Side-chain replacements in a minibinder against a cytochrome c domain-containing protein

The target is a cytochrome c domain-containing protein from Burkholderiaceae.

Target sequence: MMKRLACAAAMLLAALPAAAQNLESGKALFDSHCAVCHQPGGVGIDGLAPPLTANPGRYASTEAERRVLANVGLFGMYGEIESGGKRFNGNMPAFRAALDDAELADVLNYLVFQLSGSGQAKPFSAGELAALRAQTLNGNEVRRQRMTVLGEGVK

Starting minibinder sequence: MRTLKELAKEALEVVEDYKSGKLSKEEMREKMKALRDEAKEVVASKENEEEVEKEMESANDEFDKLSDLIGSDPELPVFYLKYQIMFREER

In silico complex, binder last:
């Protein structure tokens, strides 16, 4: 009894850490690439960088919303946007060249699971990001996609 | 008055000149601030949102290249984008 349970527990434990829990990597990458604008803890700067403490979990709810969040990280976004009833007019650069698929997945999972605390979203995977990276999008197209999918925006 | 496409082309050249050593970090920052201020004047000169959108679309390729170049180097965005993002026009 005990030996069989120990083997099953070890297999379950081994399966859990690999899937979603590189949050330390995600935090480190967020701090080095994102926090200059979104601030430590993702608190944002009014008018410049939206907070990331609630909306990443909400924006990861559907496949379309997941794509928007990932595309913002991959391709950047420029032009004026509206988020949470406030206007933001910053130029978010593209990170597709600085962060590989696994690294960007780690950042997005940090946003969704740690900063916004959404335990129900599906983790981002490197394979998912590899597929999205193959797109040919610019930051203006990302802004328009965000406006269409989230129902927030100007112009 | 210049177009956003012309300003974006110059912004791309300024960042490339910095990366190649032709400009100091401070020189790049000053040139980029001036280009951003001029771009705000271009946008403010448009009669309506449709004309602003057309102006932005004309510069998409240049903005995309600039976005990749700035985002690809962790040293560039930390210092430079903080000034651009924290300098805001409130509405």
């Amino acid at each position: 009894m005990m030996k069989r349970l120990a083997c099953a527990a070890a297999m379950l434990l081994a399966a859990l850490p690999a899937a979603a829990q590189n949050l330390e990597s995600g935090k480190a990458l967020f701090d080095s690439h994102c926090a200059v604008c979104h601030q430590p803890g993702g608190v944002g700067i009014d008018g410049l960088a939206p907070p990331l403490t609630a909306n990443p979990g909400r924006y990861a709810s559907t496949e379309a919303e997941r794509r928007v969040l990932a595309n913002v990280g991959l391709f950047g976004m420029y032009g004026e946007i509206e988020s949470g009833g406030k206007r933001f007019n910053g130029n978010m650069p593209a990170f597709r060249a600085a962060l590989d698929d696994a690294e960007l997945a780690d950042v997005l999972n940090y946003l969704v699971f740690q900063l916004s605390g959404s335990g129900q979203a599906k983790p981002f995977s490197a394979g998912e990001l590899a597929a999205l990276r193959a797109q040919t999008l610019n930051g203006n197209e990302v802004r328009r996609q965000r406006m269409t999918v989230l129902g927030e925006g100007v112009k | 008055m210049r177009t956003l496409k012309e300003l974006a082309k110059e912004a791309l050249e300024v960042v490339e000149d910095y990366k190649s050593g032709k400009l100091s970090k401070e020189e790049m920052r000053e040139k980029m601030k001036a280009l951003r201020d001029e771009a705000k004047e271009v946008v403010a000169s448009k009669e309506n949102e449709e004309e602003v959108e057309k102006e932005m679309e004309s510069a998409n390729d240049e903005f995309d290249k600039l976005s990749d170049l700035i985002g690809s180097d962790p040293e560039l965005p930390v210092f430079y984008l903080k000034y651009q993002i924290m300098f805001r026009e409130e509405r």

All structures, and the effect of every sequence change, are inferred from computational predictions rather than measured.

The first mutant carries E57D, in helix 3 of the binder, and predicted affinity rises. The glutamate forms a salt bridge with target R144. Aspartate keeps that bridge and adds a hydrogen bond to target N140, as does the binder's nearby N60, while binder R88 loses contact with target L48. The shorter acid seems to fit this polar patch more closely without giving up its charge. This mutant becomes the incumbent, the design against which new mutants are compared.

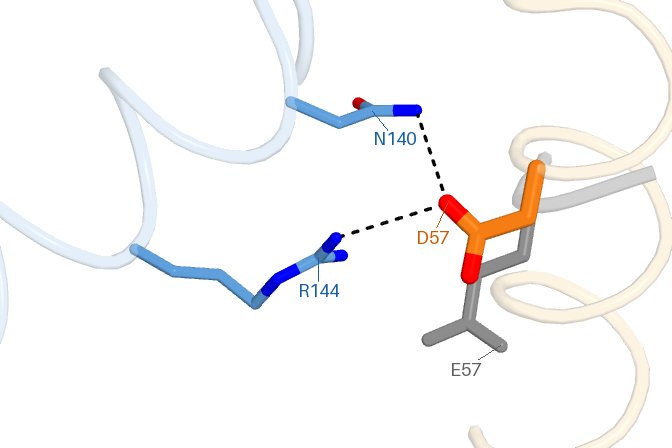
E57D beside target N140 and R144, with the old side chain in gray, the new one in orange and target residues in blue. Here and below, any dashes link polar atoms that lie close in one sampled model; some don't hold up in repeat predictions, and the text doesn't count them.

With L12F in helix 1 and G71S in helix 3, computed binding goes down. Neither residue at position 12 makes steady contact with the target. Serine 71 hydrogen-bonds to the backbone of target A94 and rests against F95, which glycine only grazes, but binder I70 loses target P93 and binder D57 loses its bond to N140. These losses may outweigh the gains, though the effects of the two replacements cannot be separated.

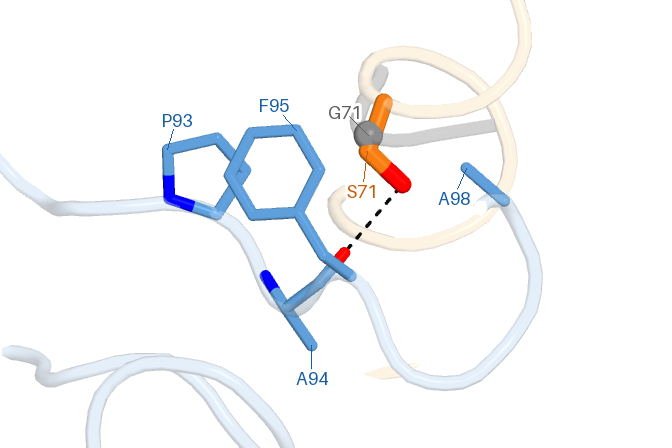
G71S with target P93, A94, F95 and A98.

S67N, also in helix 3, leaves predicted affinity about level. Serine hydrogen-bonds to the backbone of target A94, whereas the longer asparagine bonds to target N91 and the M92 backbone, lies against P93 and makes a main-chain bond with A94. Binder D64 also gains a bond to the target G139 backbone, but binder N60 loses its bond to N140. The richer network brings no clear benefit, and the incumbent stays.

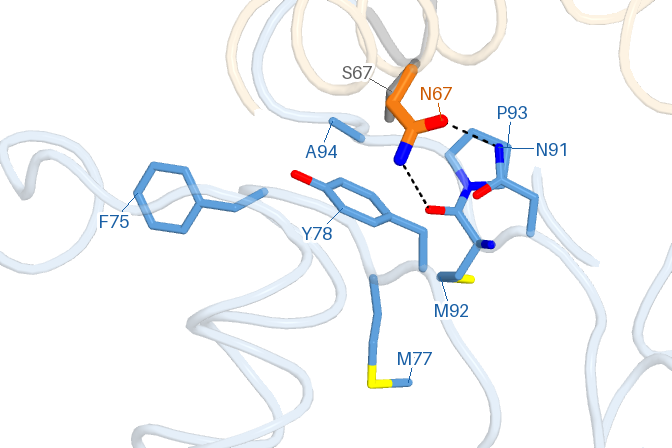
S67N with the target segment from N91 to A94 and nearby Y78.

Computed binding goes up with L81W in helix 4. In the incumbent, leucine only brushes target C37, L48, N91 and P93. Tryptophan settles against C37, I45 and L48, and binder Q84 gains contact with target N91. The large indole ring probably covers a hydrophobic patch that leucine is too small to fill. W81 joins D57 in the new incumbent.

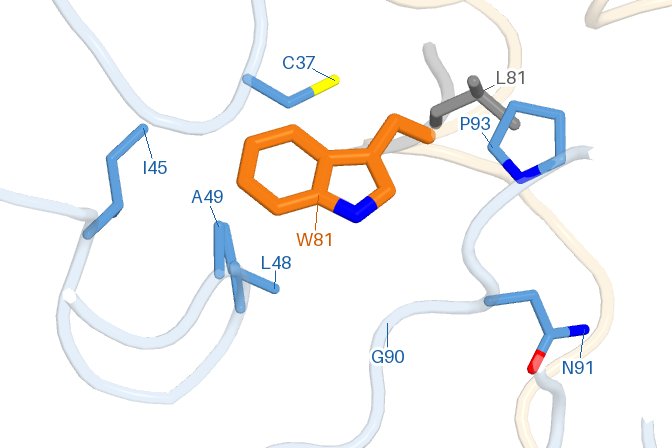
L81W among target residues including C37, I45 and L48.

The next mutant, E53D in helix 3, sees predicted affinity fall. Glutamate pairs with both R143 and R144 of the target, while aspartate here pairs only with R143. The charge is unchanged, which suggests that side-chain length matters at this position. E53 is retained.

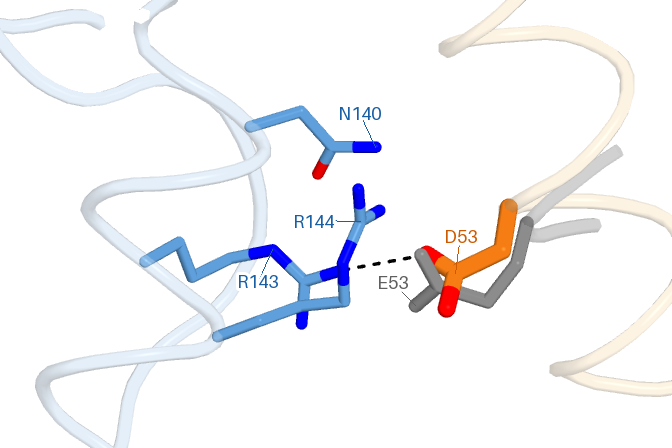
E53D near target N140, R143 and R144.

Q84L, in helix 4, makes computed binding go down. Glutamine lies against target G90 and N91 and hydrogen-bonds to both the side chain and backbone of N91. Leucine cannot make those bonds and has no steady target contact. Binder W81 and I85 pick up contacts on the same stretch, but these apparently do not compensate, and the glutamine stays.

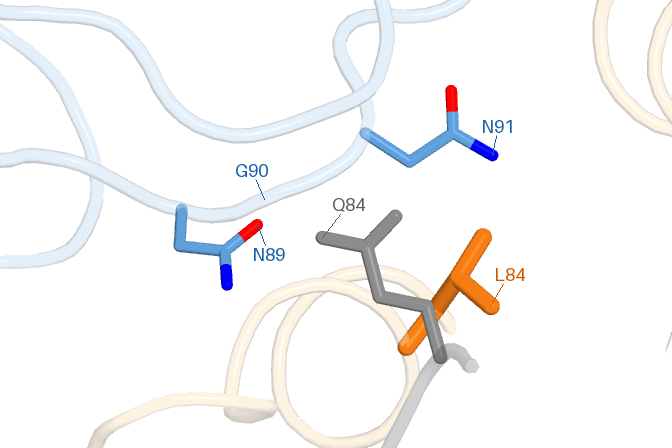
Q84L beside target N89, G90 and N91.

When the binder's terminal loop residue is replaced, as R91A, predicted affinity falls sharply. The arginine has only marginal contact with target E80, and the alanine with target N89. Losing a positive charge near an acid could contribute, but such faint contacts do not explain so large a drop. The replacement is discarded.

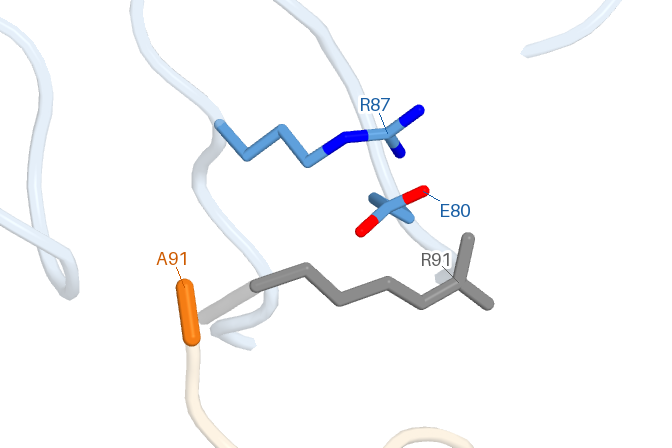
Binder R91A with target E80 and R87.

E89Y and E90L are made together in the same binder loop, and computed binding goes down. Neither glutamate has a steady partner on the target. The tyrosine skims target N89 and the leucine sits against target E80, an acid poorly suited to a nonpolar partner. The contacts give no firm explanation, and neither replacement is kept.

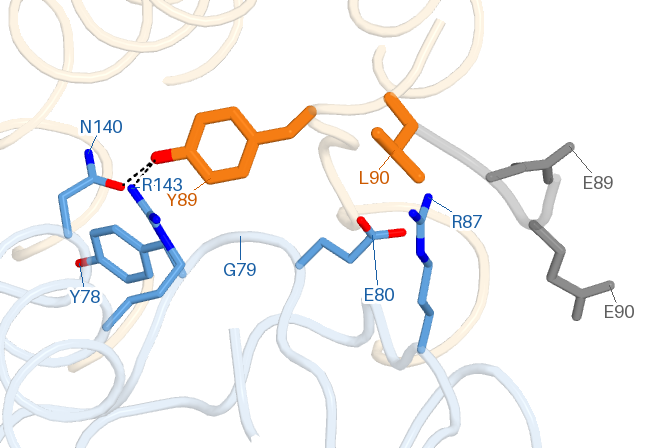
E89Y and E90L, with the old binder laid onto the new pose, and target residues including E80 and R87.

Pairing D64T with S67N in helix 3, predicted affinity rises. Position 64 is peripheral in both designs, with aspartate grazing target Y78, L137 and N138, and threonine grazing R96 and N138. Serine 67 bonds only to target A94, while asparagine again engages the whole stretch from N91 to A94. S67N alone was neutral in an earlier background, so the gain could reflect T64, the combination, or the presence of W81. Both replacements pass into the incumbent.

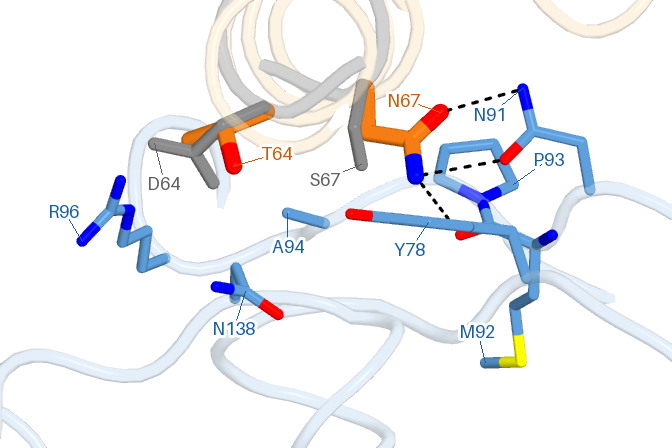
D64T and S67N with target N91 to A94, R96 and N138.

For I70P in helix 3 with P77F in helix 4, computed binding goes down steeply. In the incumbent, I70 rests on target P93 and P77 on target V36, but the mutant cannot be placed reliably on the target. Proline may disrupt helix 3, and phenylalanine may be too bulky beside V36. Either could be responsible, and both are dropped.

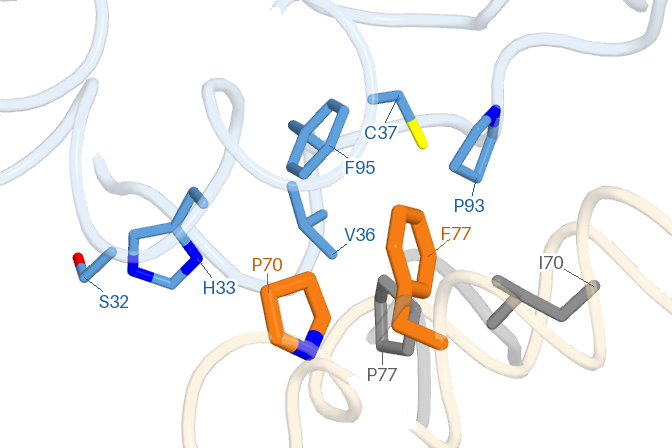
I70P and P77F with target residues including V36 and P93.

E53D is now made in the current incumbent, and predicted affinity falls. This time aspartate keeps the glutamate's salt bridges to both target R143 and R144 and adds a hydrogen bond to N140, while binder E49 comes close to the like-charged target E80. A lost bridge therefore cannot explain both aspartate results. One possibility is that the shorter side chain reaches both arginines only at some cost to the surrounding fit. E53 remains.

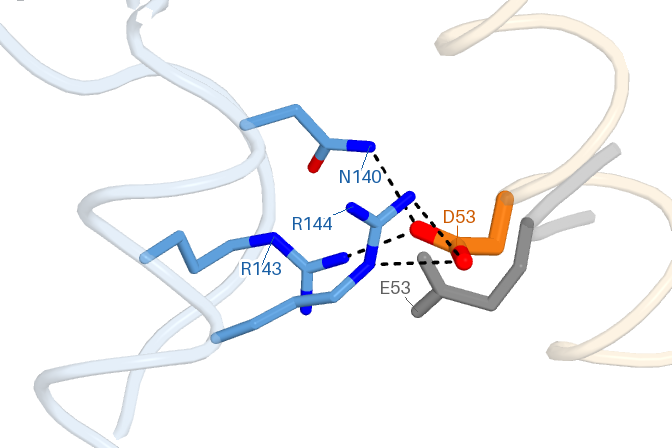
E53D with target N140, R143 and R144.

The mutant combining E53L and D68E, both in helix 3, shows a large fall in predicted affinity and has no dependable binding arrangement. In the incumbent, E53 bridges to target R143 and R144, and D68 to target R96. Leucine removes the charge at one site, while glutamate lengthens the acid at the other. The lost charge is the more obvious suspect, but this pair does not isolate it, and neither change is adopted.

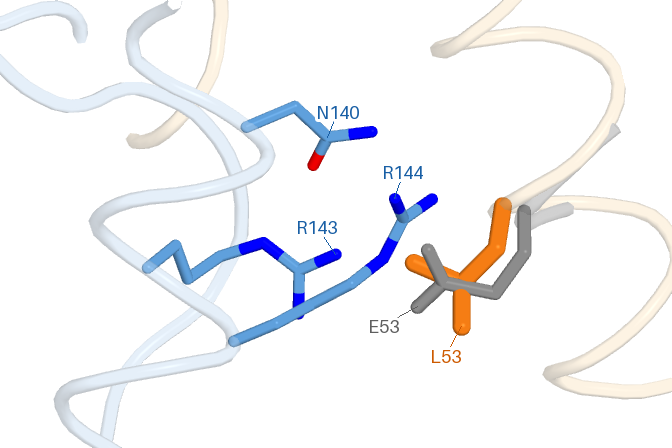
E53L near target N140, R143 and R144, with the mutant laid onto the earlier design's pose.

With F63Y and L66N in helix 3, computed binding goes down by a wide margin. Binder F63 lies against target Y78, and L66 just reaches target N91. The mutant sits differently on the target, with neither new residue in steady contact. Both replacements add polarity, which might disturb the aromatic contact or the binder's own packing. The incumbent is unchanged.

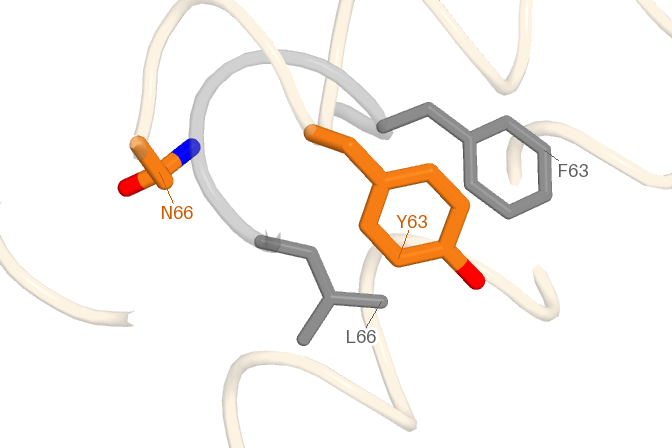
F63Y and L66N, with the old binder laid onto the new pose and no target residue close enough to draw.

Predicted affinity falls with Q84K in helix 4. In this incumbent the glutamine no longer has a steady target contact, and lysine merely brushes target L48. The contacts do not account for the result, so the hydrogen bonds seen earlier may be only part of the reason glutamine outperforms both leucine and lysine. Q84 is kept.

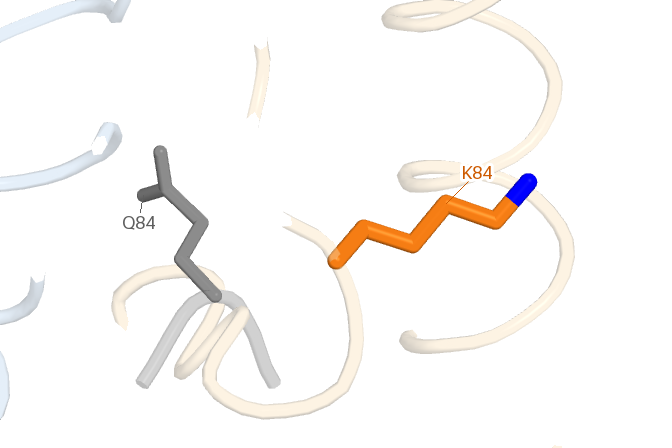
Q84K, with the old binder laid onto the new pose and no target residue near enough to show.

E53R reverses a charge in helix 3, and computed binding goes down drastically, leaving no trustworthy model of the complex. Where glutamate bridges target R143 and R144, arginine would bring another positive charge, so repulsion is the likely cause. The replacement is rejected.

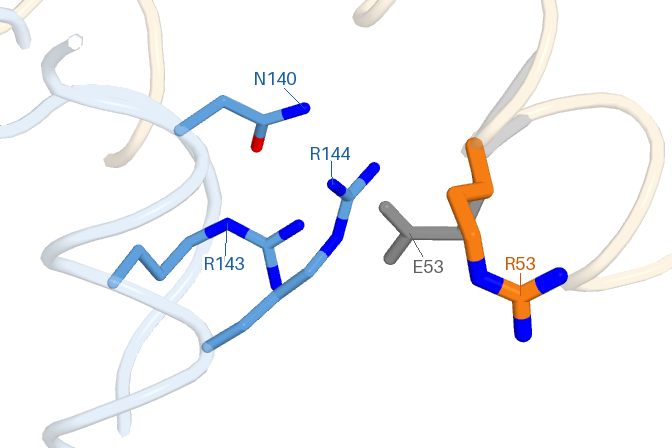
E53R by target N140, R143 and R144, with the mutant laid onto the earlier design's pose.

The best design overall carries E57D, D64T, S67N and L81W. Its predicted affinity is far above that of the starting design, and its interface is modelled with confidence.

Final sequence: MRTLKELAKEALEVVEDYKSGKLSKEEMREKMKALRDEAKEVVASKENEEEVEKEMDSANDEFTKLNDLIGSDPELPVFYWKYQIMFREER

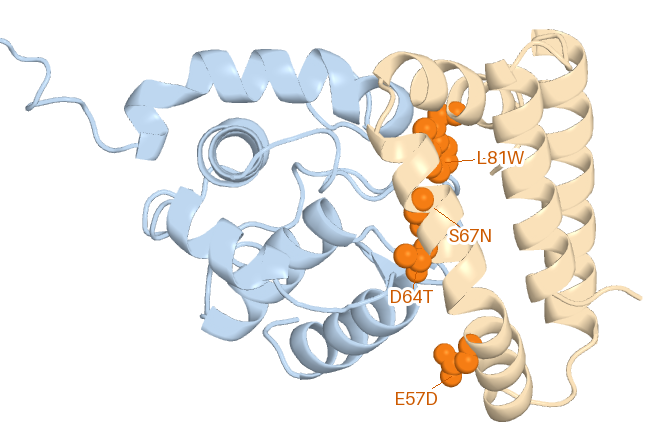
The final complex, with the target in pale blue, the binder in pale orange and side chains that differ from the start as orange spheres.

Against this target, the predictions favor acids on helix 3 facing the arginines: glutamate at binder position 53 for R143 and R144, the shorter aspartate at 57 for R144 and N140, and the existing aspartate at 68 for R96. Binder M56 and F63 lie against target Y78, to which binder N60 hydrogen-bonds. Asparagine at 67, favored alongside threonine at 64, engages the target loop from N91 to A94. Nonpolar side chains complete the interface, with binder I70 on target P93, binder P77 and V78 on target V36, and a large aromatic at 81 against target C37.

The predictions disfavor shortening the acid at binder position 53, and reversing its charge still more. They also favor retaining binder Q84 and R91, despite their sparse contacts. Proline at 70, added polarity at 63 and 66, leucine at 53 and hydrophobic residues at 89 and 90 all warrant caution, although each was tested only as part of a pair.